The target is N-(5'-phosphoribosyl)anthranilate isomerase from Kickxellaceae: MPNEKQCPSVVVKTCGVQTVEAAAAATEAGADVVGVIFAPSGRVIDVARAQEIARAIRVTQKGMGSNEMVEDHASDNSSEAPMLTSDLHERISRDSTTNEYFSKCYQHIFGQTRRRPLLAGVFQNQDVEYIISVARSVPLDLVQLHGSEPLDMARNIPVPVIKVFHVDDQFSLDSNSDMFQTFYHSIILLDTKVGGTDQQGGKGVSFDWSIARQVADKGVPFMMAGGLTAENVAQAVAVGQPWGVDVSSGIETNKTKDPTKIRAFVNNAKCG

The starting binder is a nanobody, numbered sequentially along its chain: EVQLVESGGGLVQAGGSLRLSCVASGIIVSSSLLAWYRQPPGNERDWVATIAGRATAYADSVKGRFTVSRDNAKNTLYLQMNSLEPEDTATYYCWDRFNEIWGQGTLVTVSS

Predicted starting complex, target first:
Amino acid sequence: MPNEKQCPSVVVKTCGVQTVEAAAAATEAGADVVGVIFAPSGRVIDVARAQEIARAIRVTQKGMGSNEMVEDHASDNSSEAPMLTSDLHERISRDSTTNEYFSKCYQHIFGQTRRRPLLAGVFQNQDVEYIISVARSVPLDLVQLHGSEPLDMARNIPVPVIKVFHVDDQFSLDSNSDMFQTFYHSIILLDTKVGGTDQQGGKGVSFDWSIARQVADKGVPFMMAGGLTAENVAQAVAVGQPWGVDVSSGIETNKTKDPTKIRAFVNNAKCG
Amino acid sequence: EVQLVESGGGLVQAGGSLRLSCVASGIIVSSSLLAWYRQPPGNERDWVATIAGRATAYADSVKGRFTVSRDNAKNTLYLQMNSLEPEDTATYYCWDRFNEIWGQGTLVTVSS
Repeated sequence: MPNEKQCPSVVVKTCGVQTVEAAAAATEAGADVVGVIFAPSGRVIDVARAQEIARAIRVTQKGMGSNEMVEDHASDNSSEAPMLTSDLHERISRDSTTNEYFSKCYQHIFGQTRRRPLLAGVFQNQDVEYIISVARSVPLDLVQLHGSEPLDMARNIPVPVIKVFHVDDQFSLDSNSDMFQTFYHSIILLDTKVGGTDQQGGKGVSFDWSIARQVADKGVPFMMAGGLTAENVAQAVAVGQPWGVDVSSGIETNKTKDPTKIRAFVNNAKCG
Repeated sequence: EVQLVESGGGLVQAGGSLRLSCVASGIIVSSSLLAWYRQPPGNERDWVATIAGRATAYADSVKGRFTVSRDNAKNTLYLQMNSLEPEDTATYYCWDRFNEIWGQGTLVTVSS
């Protein structure tokens, strides 16, 4: 009988996926989240393409990041329907501290080995009615708010929200206390703040990962993005101590998702 | 039941060495993000070192003096501390990031 891996591992999100083939490659590599973009960018897709991707990830066998595949005995409901924000919040006491709230969000969203990755849709400063419509139509498992959206918007979104907080050399916990508000977003994502002239998106610039550890030191789970690659992600995890990592341009060759880089990234994030 | 138990602390002269151990039960150290933290008397816990898979990272104040490692067969995390200074006096804790489990700590006192 083989020894089965039981460990929780770093959650891996592969973002900016535009094709069924890239989504399947990410799934086979063991990504936990596939991200698709509805905001204007070089990686934007429409709802019809997102629906094709949603179907593809449901029929593709998920890997475990080292050429092993998720086995049938993994804990899984027969339904992989999206978890509603309201159902998630019902499982969490209103008296929870900040770290208890975000930890329980992570545990309920990612705490079991899933047979299929979650599908996240990325939006930037778009109307909430549009976001809700897309989330229901695809359907999406997660919504990512990548812009300067007010946190209150998250209360109107029917699936759990990833809120992006942009990090630069002026970052402090005091000036970013909004990230710790509970019962708005469910997942904190720290990303490199890019200057106002970013015409290419996904420039792959990293922030100082010791800044992220300030959040980890408070016992708060978060995802970390910005300039991550197969070559640096293990160090980023060791320094920043994220519960998850998010990559877009770092898994591309000639602006196309590269299955070899995807496998290497997932393996190095989970196994070091 | 998940437990982390530190040992190896004690009184040591400046310039000396100690090795701390953290024995884990209920988790698998090879599959965890594990760290050492320390809490000087009357102060907050400070990060010391992390091991995740094959990667290690260290606080600037301990680089070159401290080494984190693990023994997977014994399910044990280690911290080798060399060239100890009075400023290293603290209670040292091991921590599992993904399960949010702390040990009870082991006291290290470095005398001048």

The site centres on the target's stretch from Ala234 to Trp243. The binder's CDR2 lies against its helical part, while CDR3 reaches Trp243 and the target's Pro8 to Val10. From the framework, the binder's Tyr37 hydrogen-bonds to target Asp217 and Gln241, and its Trp47 rests on target Arg213. All structures and binding outcomes here are computed, not measured. Each candidate is compared with the parent, the best design so far.

The first change is S31R in CDR1, where the binder's serine grazes target Cys7 and Pro8. Per the model, it probably enhances recognition of the target, and it is carried forward. The arginine only brushes target Ser9 and Cys271, and the binder's Arg54 loses a hydrogen bond to target Gly272, so the contacts do not explain the gain.

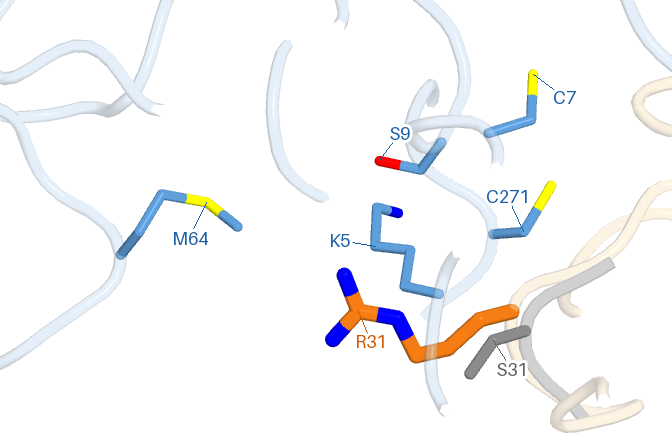
S31R near target Cys7, Ser9 and Cys271, with the old side chain gray, the new one orange and target residues blue. In every panel, a dashed line is a polar contact in that particular model; the description keeps to bonds found in a majority of the models.

R31L replaces that lightly touching arginine with leucine. One would expect this variant to bind much more weakly than the parent, so Arg31 stays. Leucine makes similarly faint contact with target Cys7, Pro8 and Cys271. A hydrophobic group may be poorly suited to a position that finds so little to bury itself against.

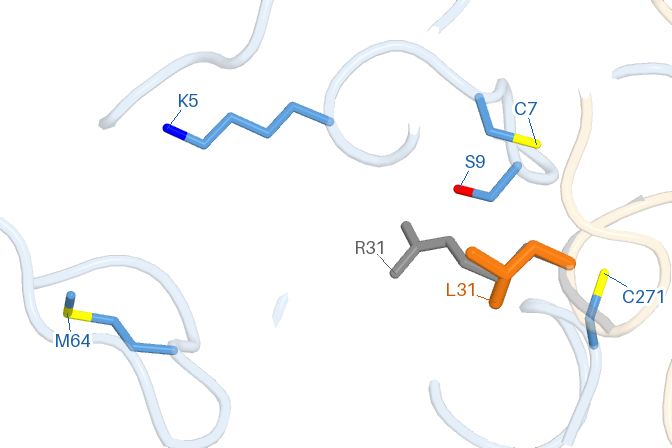
R31L near target Cys7, Ser9 and Cys271.

I28R alters a CDR1 isoleucine that just reaches target Glu4. For predicted binding, the change is inconsequential, and it is not kept. The arginine skims target Cys7 and forms no steady salt bridge with Glu4, which suggests that neither side chain contributes much.

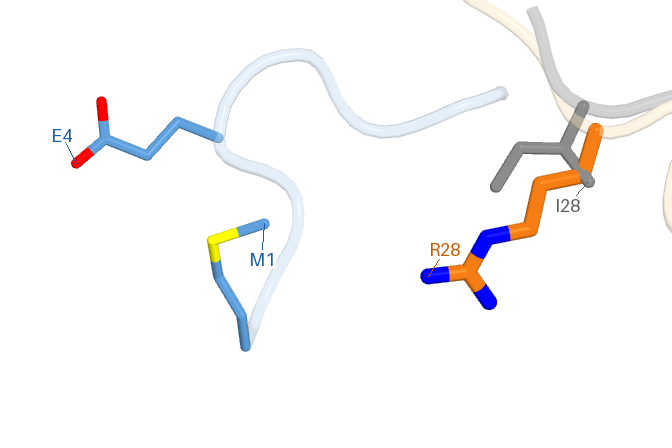
I28R with target Met1 and Glu4.

In CDR3, F98L changes a phenylalanine that lies against target Ser9, Val10 and Trp243. With leucine in place, the modelled binder plausibly binds better, and it becomes the parent. Leucine holds all three contacts and also meets target Pro8. A smaller, branched hydrophobic side chain may fit this patch more comfortably than a flat ring.

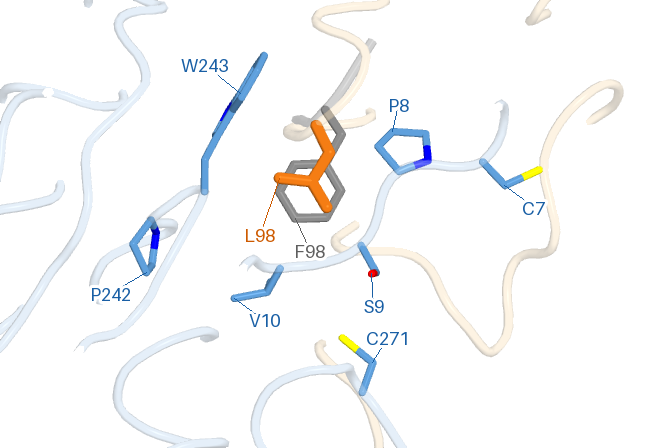
F98L among target Pro8, Ser9, Val10 and Trp243.

Next is I27F, at a CDR1 isoleucine with only glancing contact to target Cys7. The result is predicted to be a far looser binder and is dropped. The phenylalanine finds no stable partner on the target, and the pose shifts. The binder's Trp95 now meets target Trp243 and its Arg97 bonds to target Pro242, but Arg97 loses its packing on Ala216 and its hydrogen bonds to Val220 and Trp243. The ring may reshape CDR1, disturbing the interface from a distance.

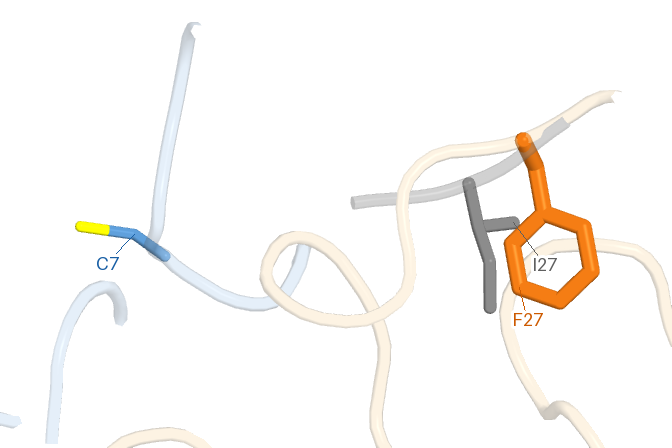
I27F beside target Cys7.

A55V enlarges a CDR2 alanine that sits against target Ala234. The model suggests that this greatly impairs recognition, so the parent stands. Valine touches both Ala234 and Gln235 of the target, and the binder's Ile28 gains contact with target Cys7, but its Thr56 loses a backbone hydrogen bond to Gln235. The branched side chain probably pushes the loop out of its close fit against the helix.

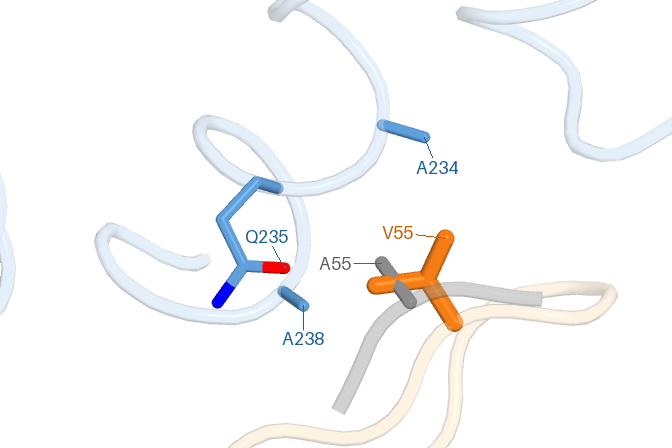
A55V against target Ala234, Gln235 and Ala238.

A55P puts proline in place of the same alanine, next to target Ala234. One would expect much weaker binding than the parent's, and the candidate is discarded. No reliable bound arrangement emerges. Proline restricts the backbone and removes its amide hydrogen, so, like valine, it may distort a loop that alanine accommodates.

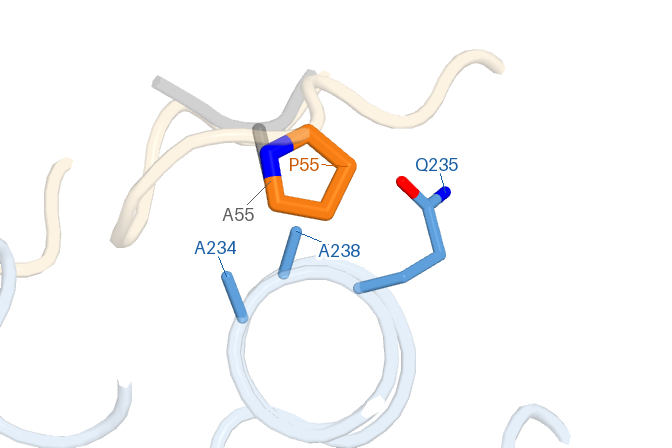
A55P laid onto the parent's pose, near target Ala234, Gln235 and Ala238.

T50V changes a CDR2 threonine that packs against target Ala238 and hydrogen-bonds to its backbone and to target Gln241. For predicted binding, this is very harmful, and Thr50 is retained. The model cannot place the variant with confidence. Valine has nearly threonine's shape, with a methyl replacing the hydroxyl, so the missing hydrogen bonds are the likely cause.

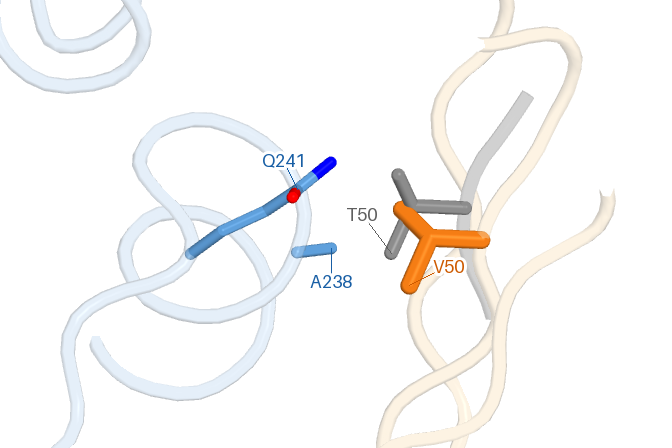
T50V with target Ala238 and Gln241.

R97Y replaces a well-connected CDR3 residue. The binder's Arg97 lies against target Ala216, Gln241 and Trp243, hydrogen-bonds to the backbones of Val220 and Gln241, and bonds to Trp243 through its own backbone. With tyrosine there, the binder is predicted to bind far worse and is set aside. Its position on the target becomes uncertain. A rigid ring presumably cannot match the reach and multiple hydrogen-bond donors of arginine.

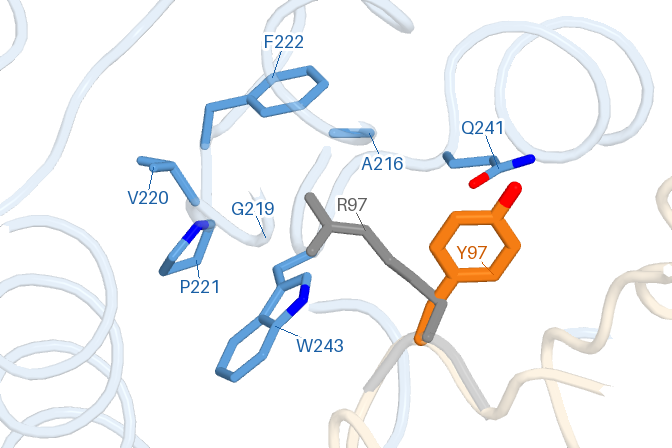
R97Y laid onto the parent's pose, among target Ala216, Val220, Gln241 and Trp243.

A52Y introduces a large aromatic residue in CDR2, where alanine contacts only target Ala238. The result is a tighter binder in the prediction, and it becomes the parent. Tyrosine packs against target Val10, Val237, Ala238 and Ala269, and hydrogen-bonds to the backbone of Ala269. It appears to fill a hydrophobic hollow that alanine leaves empty while also finding a polar partner.

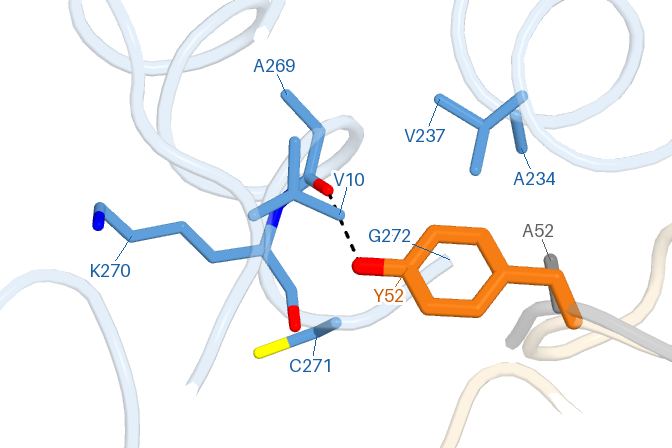
A52Y among target Val10, Val237 and Ala269.

T50N returns to the binder's threonine that bridges target Ala238 and Gln241. Per the model, it probably impairs recognition, and it is not adopted. Asparagine preserves the packing and hydrogen bond at Ala238 but loses the bond to Gln241, as does the binder's Tyr37. Taken with the valine result, this suggests that the position needs both hydrogen bonding and threonine's compact geometry.

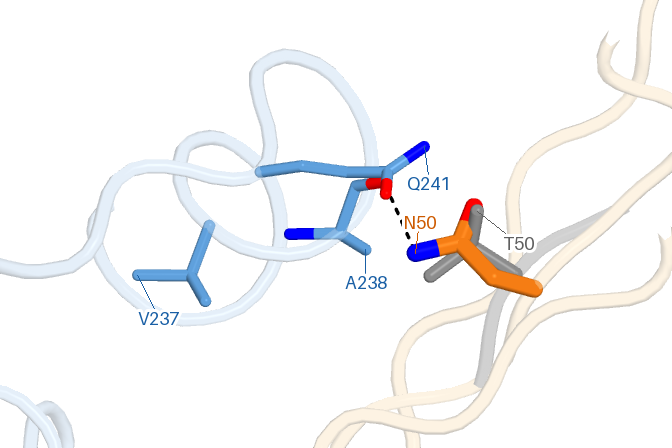
T50N with target Val237, Ala238 and Gln241.

R31N replaces the binder's Arg31, which has no persistent target contact in the current parent. One would expect this variant to bind about as tightly, so arginine remains. Asparagine just brushes target Pro8. A positive charge therefore seems unnecessary. Polar residues fare better here than leucine, though that does not explain why serine trails arginine.

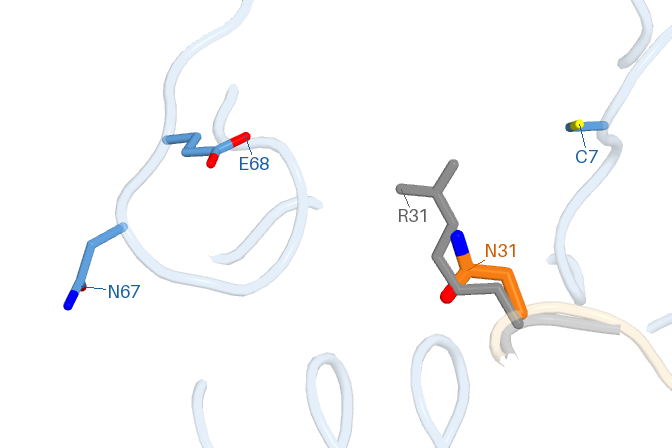
R31N with target Cys7, Asn67 and Glu68.

S30W changes a CDR1 serine that grazes target Cys271. It makes no real difference to predicted binding and is left out. Tryptophan touches Cys271 just as faintly, although the binder's Ile28 gains packing on target Cys7. The added bulk probably remains mostly outside the interface.

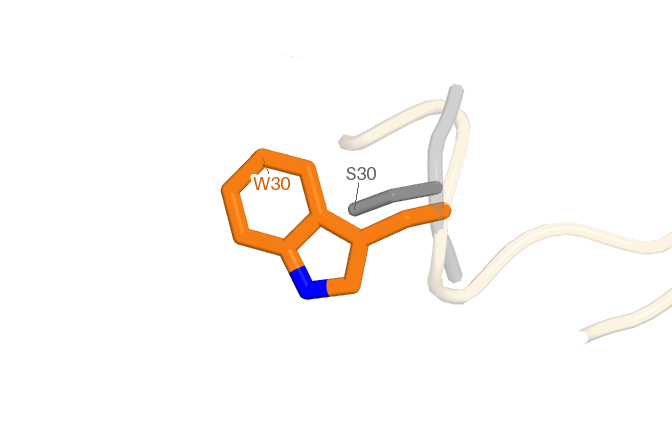
S30W, with no target residue close enough to be drawn.

G53K adds a long, charged side chain in CDR2, where glycine scarcely reaches target Cys271. With it in place, the modelled binder plausibly binds about the same, and the parent is unchanged. Lysine packs against target Asn268 and hydrogen-bonds to the backbones of Asn267 and Lys270. The binder's Arg31 and Tyr52 gain contacts with target Cys271, while its Arg97 loses packing on target Gln241. The cost of ordering and desolvating a lysine may offset the new interactions.

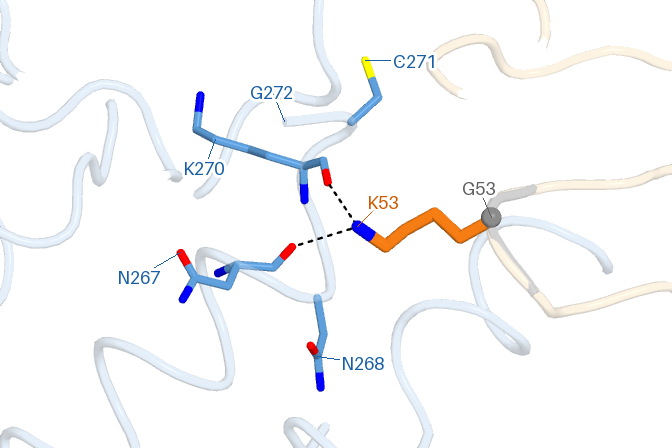
G53K near target Asn267, Asn268 and Lys270.

R97W substitutes tryptophan for the CDR3 arginine that engages target Ala216, Val220, Gln241 and Trp243. The predicted result is a far looser binder, which is not kept. As with tyrosine, the model finds no dependable way to seat it, supporting the inference that aromatic bulk cannot replace arginine's hydrogen bonds.

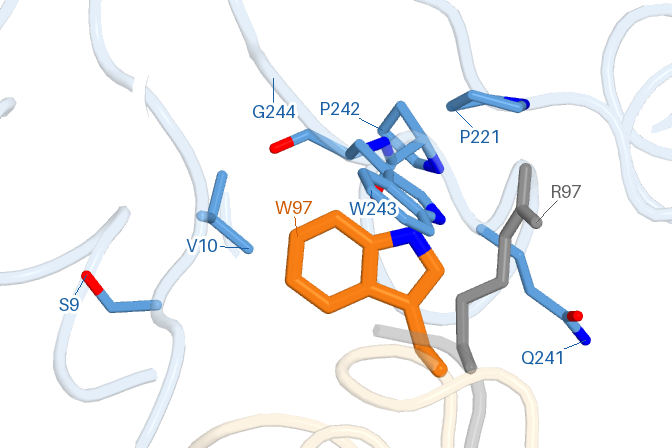
R97W laid onto the parent's pose, near target Gln241, Pro242 and Trp243.

The best design overall is S31R+A52Y+F98L, which has a confidently modelled interface and is predicted to bind far better than the starting nanobody: EVQLVESGGGLVQAGGSLRLSCVASGIIVSRSLLAWYRQPPGNERDWVATIYGRATAYADSVKGRFTVSRDNAKNTLYLQMNSLEPEDTATYYCWDRLNEIWGQGTLVTVSS

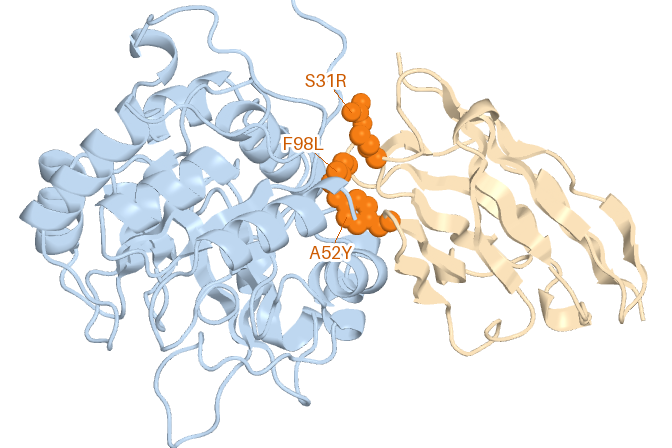
The final complex, with the target pale blue, the binder pale orange and the side chains changed by S31R+A52Y+F98L as orange spheres.

For this target, the predictions favor a binder with precise polar anchors and well-fitted hydrophobic contacts. The anchors are Arg97, bonding to the target backbone at Val220 and Gln241, and Thr50, bridging target Ala238 and Gln241 alongside the binder's Tyr37. Binder position 52 benefits from a tyrosine reaching target Val10, Val237 and Ala269, while position 98 prefers leucine to phenylalanine against target Pro8 to Val10 and Trp243. Position 55 is best left as alanine, and position 31 suits arginine or asparagine.

The predictions argue against aromatic rings at binder positions 27 and 97, valine or proline at 55, valine or asparagine at 50, and leucine at 31. The larger side chains tried at 28, 30 and 53 are tolerated but bring no predicted gain, even where they add contacts.